# A minibinder against a SnoaL-like protein from Caulobacterales

The starting design is a 90-residue minibinder that lays its first helix, the following loop and several strands against a SnoaL-like domain-containing protein from Caulobacterales. All structures and outcomes here are computed from a model of the interface, not measured.

Target sequence: MSAATDLIVRYYHALERRDIDAVLEMTHPRAHFHDFLGGGEVDGLADARDFYRRMFELAPNLDLIAVEELPDGRVRVDMQSSVHSPSGRLWSDTRQEATYAMADGLIQGIELRGPTR

Starting binder sequence: SLKKEIEEQQKRLESLLKADDKLNDWEVLPNAKVFVPNDPETAIVLIVQVIAKSKSGKYLMVHFLRFKDEDGSYTSTIFGVKPVTAEEAQ

The binder's helix residues Leu13, Leu16 and Leu17 gather around the target's Trp91, together with Leu60, Ile78 and Val81 from the strands. Beside them, the binder's Asp20 hydrogen-bonds to target Ser87. Across the sheet, the binder's His63 and Phe79 meet target Leu58, while its Phe67 rests on the target's C-terminal stretch. Below, residues belong to the binder unless assigned to the target.

## The sheet face

Changing phenylalanine 67 to leucine, in the third strand, leaves predicted affinity about the same. The ring covers the target's Leu112, Gly114 and Pro115, whereas leucine reaches only the proline. A smaller hydrophobic side chain seems adequate here, but it offers no advantage and is not kept.

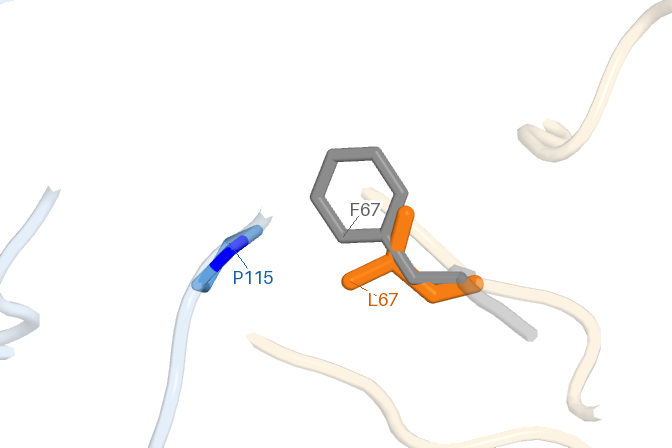
Phenylalanine 67 to leucine beside target Pro115, with the old side chain in gray, the new one in orange and the target in blue. Dashes in these pictures mark polar contacts in a single prediction; the text goes by what most predictions agree on, which may be fewer bonds.

A design combining proline 37 to glutamate, phenylalanine 79 to histidine and lysine 82 to phenylalanine underperforms in silico. The binder shifts, and Glu37, in a loop, gains a hydrogen bond to target His34. In the fourth strand, His79 gives up the phenylalanine's packing on target Leu58 and Pro60, while Phe82 trades a hydrogen bond to the backbone of target Glu57 for contact with target Leu58. A polar ring on a hydrophobic patch is a plausible cost, though no substitution is isolated.

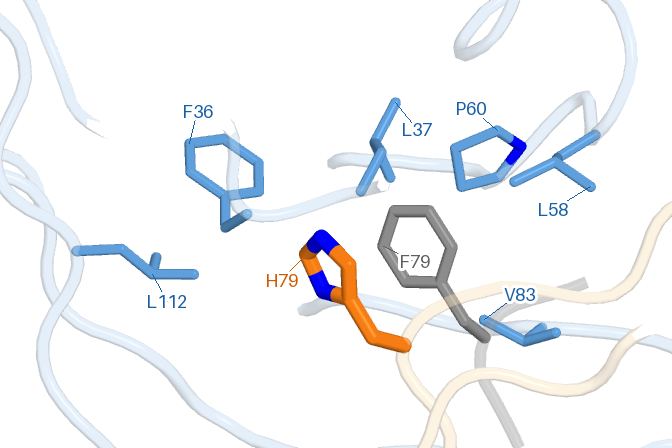
Phenylalanine 79 to histidine among the target's Phe36, Leu37, Leu58, Pro60, Val83 and Leu112.

## Around the target's Ser87 and Trp91

With leucine 23 to isoleucine, in the loop after the helix, the modelled interface is about as good as before. Leu23 leans on target Ser87, while isoleucine finds no lasting partner. That contact may be dispensable, or offset by new ones such as Leu17 against target Pro86.

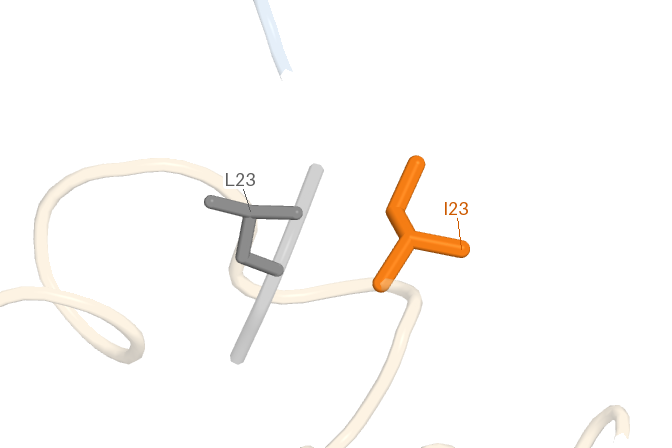
Leucine 23 to isoleucine, with no target residue near enough to draw.

Substituting alanine 19 to arginine in the helix makes no real difference to predicted affinity. Both residues merely graze target Arg89, so the added length and charge apparently find little to engage. The starting sequence remains the working design.

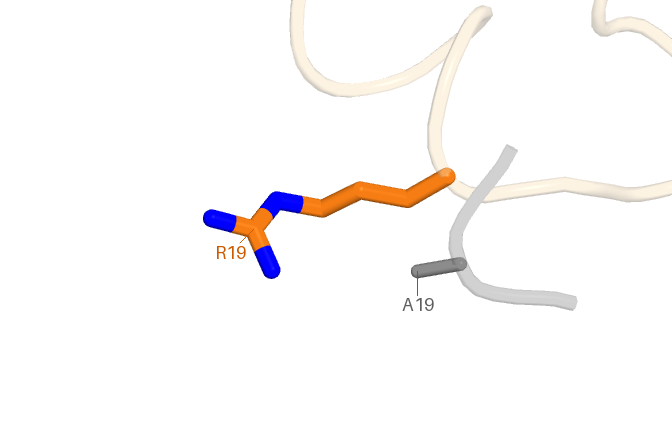
Alanine 19 to arginine, with no target residue in drawing range.

Leucine 60 to serine, in the third strand, is predicted to destabilize the complex severely. Leu60 sits against the target's Pro86 and Trp91, and with serine the binder can no longer be placed with confidence. A small hydroxyl side chain probably leaves a gap in the hydrophobic cluster, and may also weaken the binder's own fold.

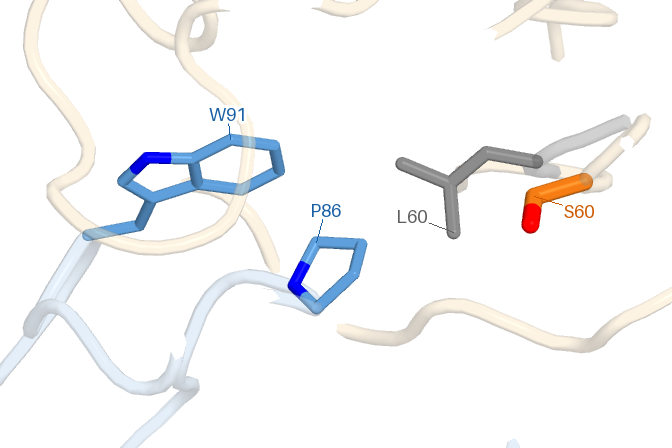
Leucine 60 to serine, overlaid on the earlier pose beside target Pro86 and Trp91.

## The target's C-terminal stretch and Leu58 patch

The modelled interface improves with alanine 43 to proline. Ala43, in a loop, has no consistent contact, but proline settles against the target's Leu112, Arg113 and Gly114. Its ring adds nonpolar surface and restricts the backbone, which may hold the loop in a suitable shape. Pro37 also meets target Leu37, although Asp39 comes near the like-charged target Glu41. Pro43 joins the working design.

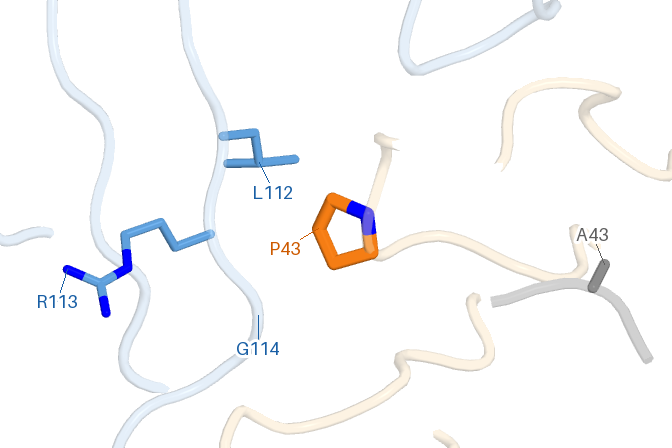
Alanine 43 to proline beside the target's Leu112, Arg113 and Gly114.

Together, leucine 16 to valine, glutamate 41 to aspartate and glycine 80 to alanine are expected to reduce affinity sharply. Val16 still touches target Trp91, but the shorter Asp41 loses the glutamate's hydrogen bond and packing with target His34. In the fourth strand, Ala80 presses on target Leu58, which glycine only brushes. Lost reach at position 41, crowding at 80 or thinner packing at 16 could each contribute.

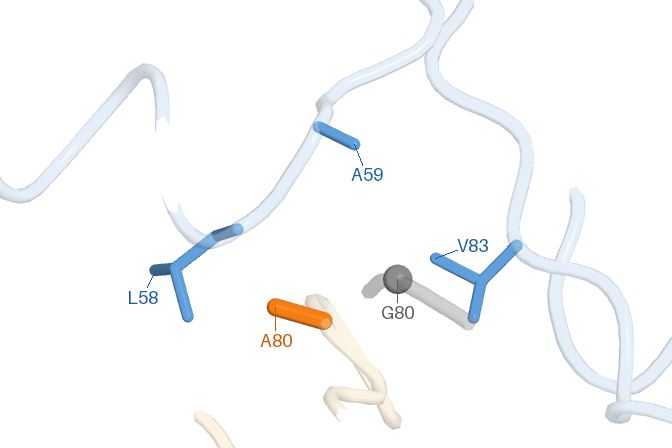
Glycine 80 to alanine near the target's Leu58, Ala59 and Val83.

The design with aspartate 71 to tryptophan, serine 73 to tyrosine and glycine 80 to tyrosine underperforms badly in silico. Trp71 hardly reaches target Arg117, and Tyr73, like the serine, has no stable partner. Tyr80 lies against target Leu58, the binder moves, and Lys22 and Leu23 lose contacts with the target's Ser87 and Pro86, respectively. Both designs that enlarge Gly80 fare poorly, suggesting limited room there, but both carry other substitutions.

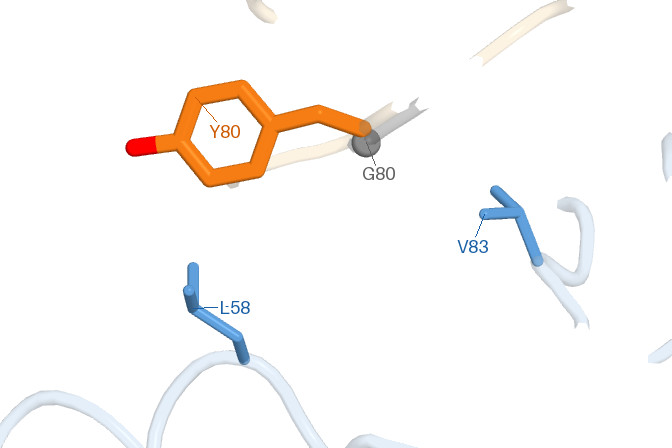
Glycine 80 to tyrosine with the target's Leu58 and Val83.

Predicted affinity holds steady on changing glutamate 70 to aspartate. Either acid forms a salt bridge from this loop to target Arg113, so charge seems to matter more than length. Aspartate also avoids a close approach to target Glu97, without evident benefit, and Glu70 stays.

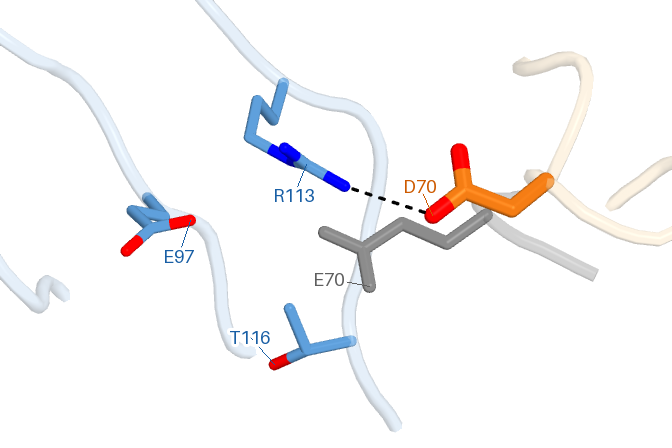
Glutamate 70 to aspartate with the target's Glu97, Arg113 and Thr116.

## The helix and the binder's loops

Leucine 13 to histidine brings a large decrease in predicted affinity. Leu13 packs against target Trp91, whereas the histidine variant has no reliable placement from which to read contacts. The polar imidazole is probably a poor replacement for leucine in the nonpolar shell around the indole.

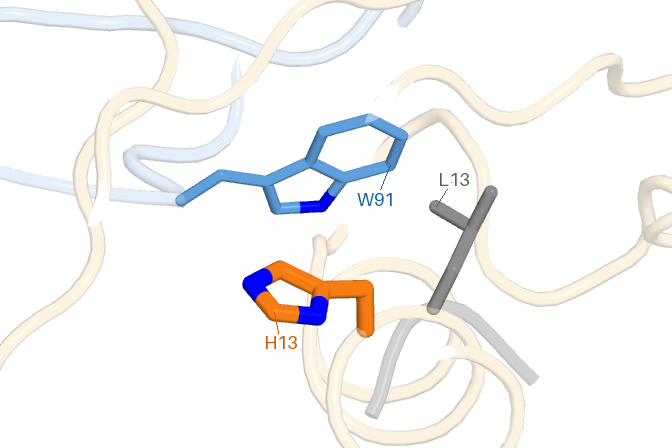
Leucine 13 to histidine, overlaid on the earlier pose next to target Trp91.

When leucine 16 to methionine, aspartate 20 to serine and isoleucine 44 to leucine are combined, the modelled interface deteriorates greatly. Met16 stays on target Trp91. Ser20 hydrogen-bonds to that tryptophan and makes a backbone hydrogen bond with target Ser87, yet Lys22 and Leu23 come away from that target loop. Leu44 keeps target Phe36 but loses target Leu112. The cause cannot be assigned, though a new hydrogen bond evidently does not guarantee a better design.

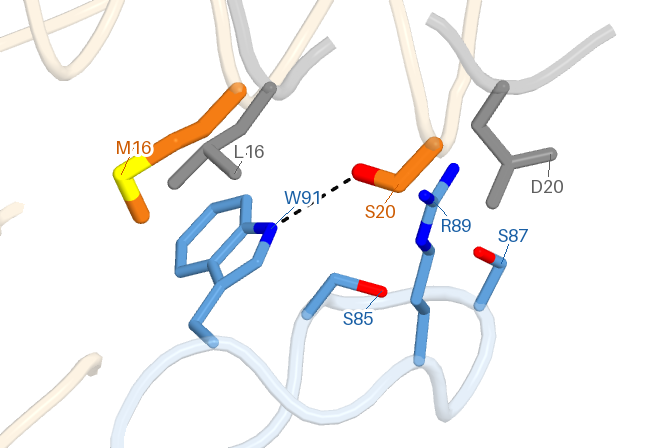
Aspartate 20 to serine and leucine 16 to methionine with the target's Ser85, Ser87, Arg89 and Trp91.

The substitution aspartate 39 to tyrosine performs on a par with the working design in silico and is not kept. Tyrosine still rests on target His34 but gives up the hydrogen bond to it and the contact with target Gly39. It also removes a negative charge near target Glu41, so the effects may cancel.

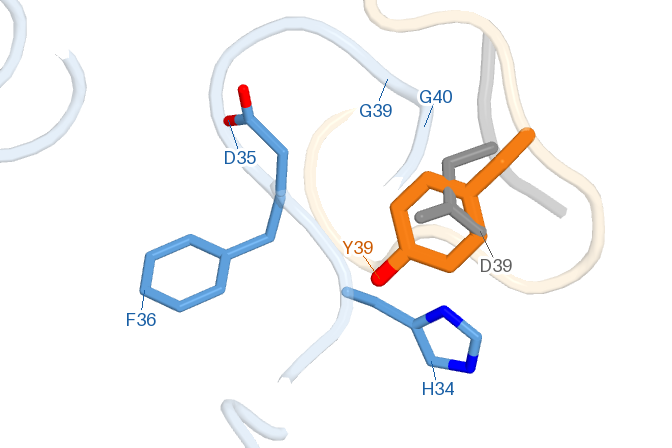
Aspartate 39 to tyrosine beside the target's His34, Asp35, Phe36, Gly39 and Gly40.

Combining leucine 16 to tyrosine, proline 37 to asparagine and phenylalanine 67 to tyrosine is predicted to destabilize the complex. Tyr16 adds a hydrogen bond to the backbone of target Trp91, Asn37 lies on target Gly38 instead of Leu37, and Tyr67 keeps target Pro115 but loses Gln96. Pro43 also leaves the target's Leu112, Arg113 and Gly114, an indirect loss that may outweigh the added bond.

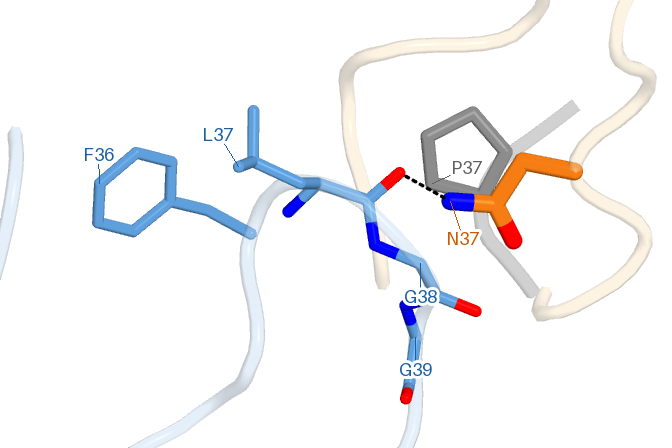
Proline 37 to asparagine along the target loop from Phe36 to Gly39.

Predicted affinity decreases steeply with aspartate 20 to tryptophan. Asp20 hydrogen-bonds to target Ser87 and lies against target Arg89, while the variant yields no trustworthy arrangement of the complex. A small acid suits these polar, positively charged surroundings, and a bulky indole likely neither fits nor replaces its bonding.

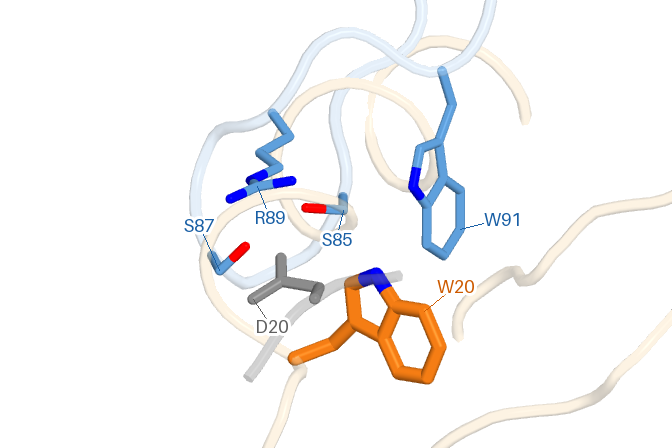
Aspartate 20 to tryptophan, overlaid on the earlier pose among target Ser85, Ser87, Arg89 and Trp91.

## The third strand

Changing phenylalanine 67 to lysine is expected to reduce affinity substantially. In the working design the ring contacts the target's Gln96 and Pro115. Lysine only skims the proline, and Pro43 loses target Arg113 and Gly114. Since leucine is tolerated in the starting design, the likely problem is less the missing ring than a charge on a nonpolar site close to a target arginine.

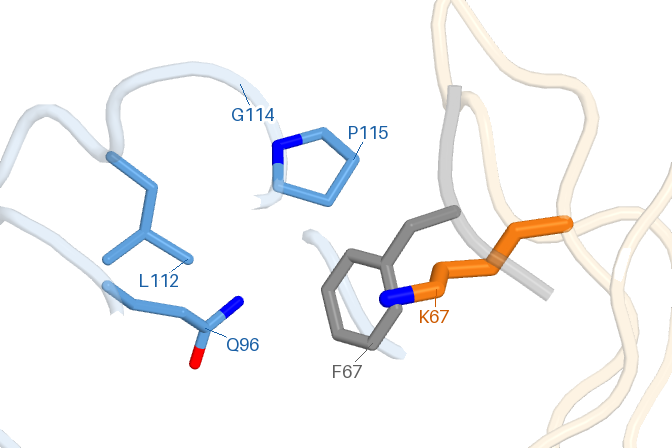
Phenylalanine 67 to lysine with the target's Gln96, Leu112, Gly114 and Pro115.

With histidine 63 to phenylalanine, the binder outperforms the working design in silico. Both rings touch target Leu58, but the nonpolar phenyl group is probably the better match for it. The pose also adjusts, bringing Ile47 onto target Phe36, Pro37 onto target His34 and Pro43 onto target Glu111 as some other contacts lapse, so the benefit may be distributed. Phe63 is carried forward.

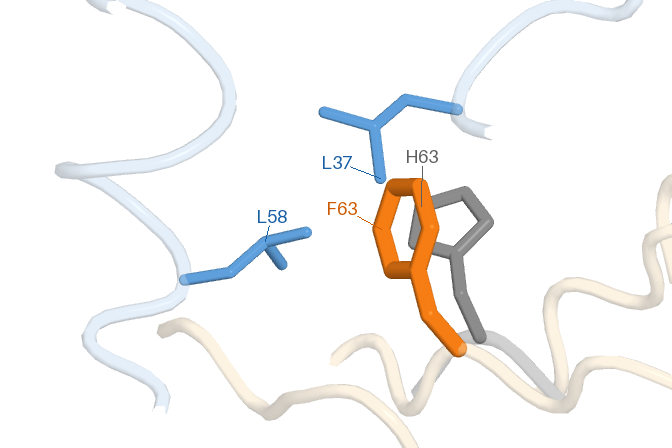
Histidine 63 to phenylalanine beside the target's Leu37 and Leu58.

The modelled interface deteriorates with leucine 65 to phenylalanine. The ring retains leucine's contact with target Phe36 and adds target Leu112, but Phe79 loses target Met55. Extra bulk here may disturb the packing of the neighboring strand.

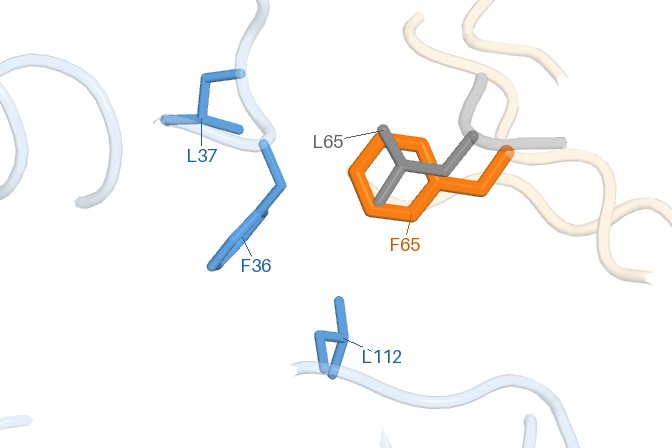
Leucine 65 to phenylalanine among the target's Phe36, Leu37 and Leu112.

## The polar rim

Glutamate 70 to aspartate, now alongside Phe63, again leaves predicted affinity essentially unchanged. The salt bridge to target Arg113 persists, and a new hydrogen bond from Asp20 to target Ser85 brings no clear gain. The working design keeps glutamate.

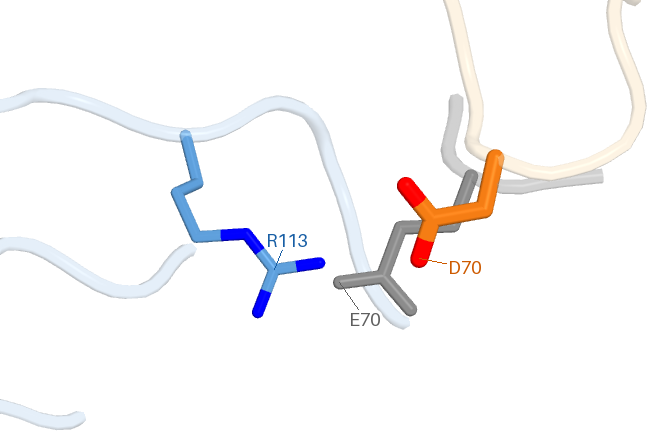
Glutamate 70 to aspartate opposite target Arg113.

The combination of lysine 22 to glutamate, phenylalanine 35 to lysine and serine 76 to threonine is expected to enhance affinity, and all three are kept. Glu22 rests on target Ser87 as lysine does. Lys35, in the first strand, largely gives up the ring's contact with target Gly38, and position 76 in the fourth strand has no persistent partner either way. Elsewhere, Asp20 bonds to target Ser85, Leu60 packs against target Trp91, and Val81 forms a main-chain hydrogen bond with target Leu58. An acid may suit the loop bearing target Arg89, and threonine generally favors strands, but the direct contacts do not explain the gain or single out a substitution.

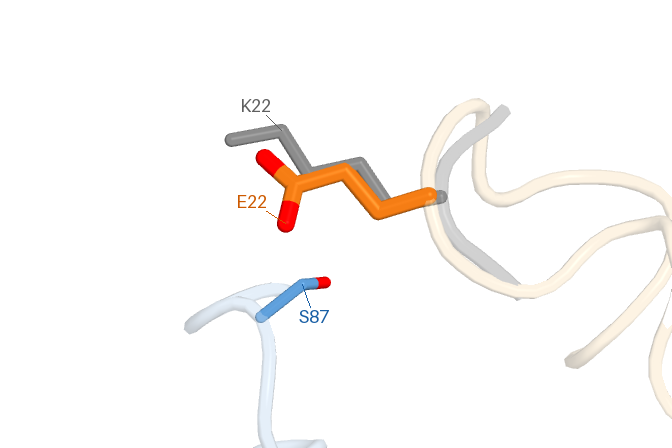
Lysine 22 to glutamate beside target Ser87.

## The whole interface

This last design is the best overall and far outperforms the start in silico. It carries alanine 43 to proline, histidine 63 to phenylalanine, lysine 22 to glutamate, phenylalanine 35 to lysine and serine 76 to threonine.

Final binder sequence: SLKKEIEEQQKRLESLLKADDELNDWEVLPNAKVKVPNDPETPIVLIVQVIAKSKSGKYLMVFFLRFKDEDGSYTTTIFGVKPVTAEEAQ

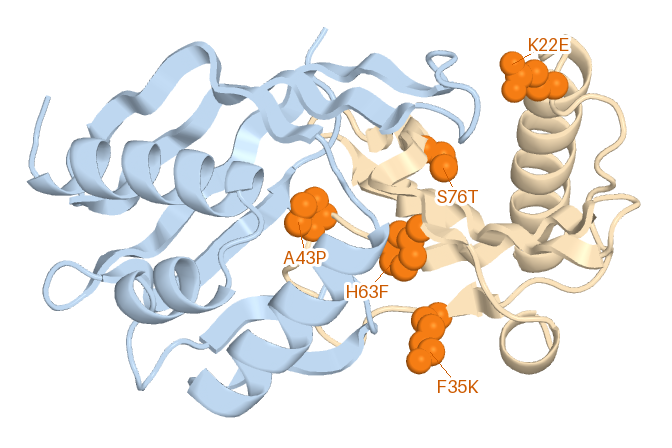
The final complex, with the target in pale blue, the binder in pale orange and side chains that differ from the start as orange spheres.

The predictions favor a hydrophobic enclosure for target Trp91, built on Leu13 and Leu60 with Leu16, Leu17 and Val81 alongside, and a small acid at position 20 for the target's Ser85 to Arg89 loop. Over the target's Phe36, Leu37 and Leu58, they favor phenylalanine at 63, leucine at 65 and, less certainly, phenylalanine at 79. Along the target's C-terminal stretch, they favor proline at 43 and a hydrophobic residue at 67, and accept either acid at 70 opposite target Arg113.

They argue against polar side chains at 13 and 60, lysine at 67, and large rings at 20 and 65. Glycine is the safer choice at 80, although that evidence comes only from combined substitutions. Positions 19, 23 and 39 tolerate the substitutions tried, with no predicted benefit.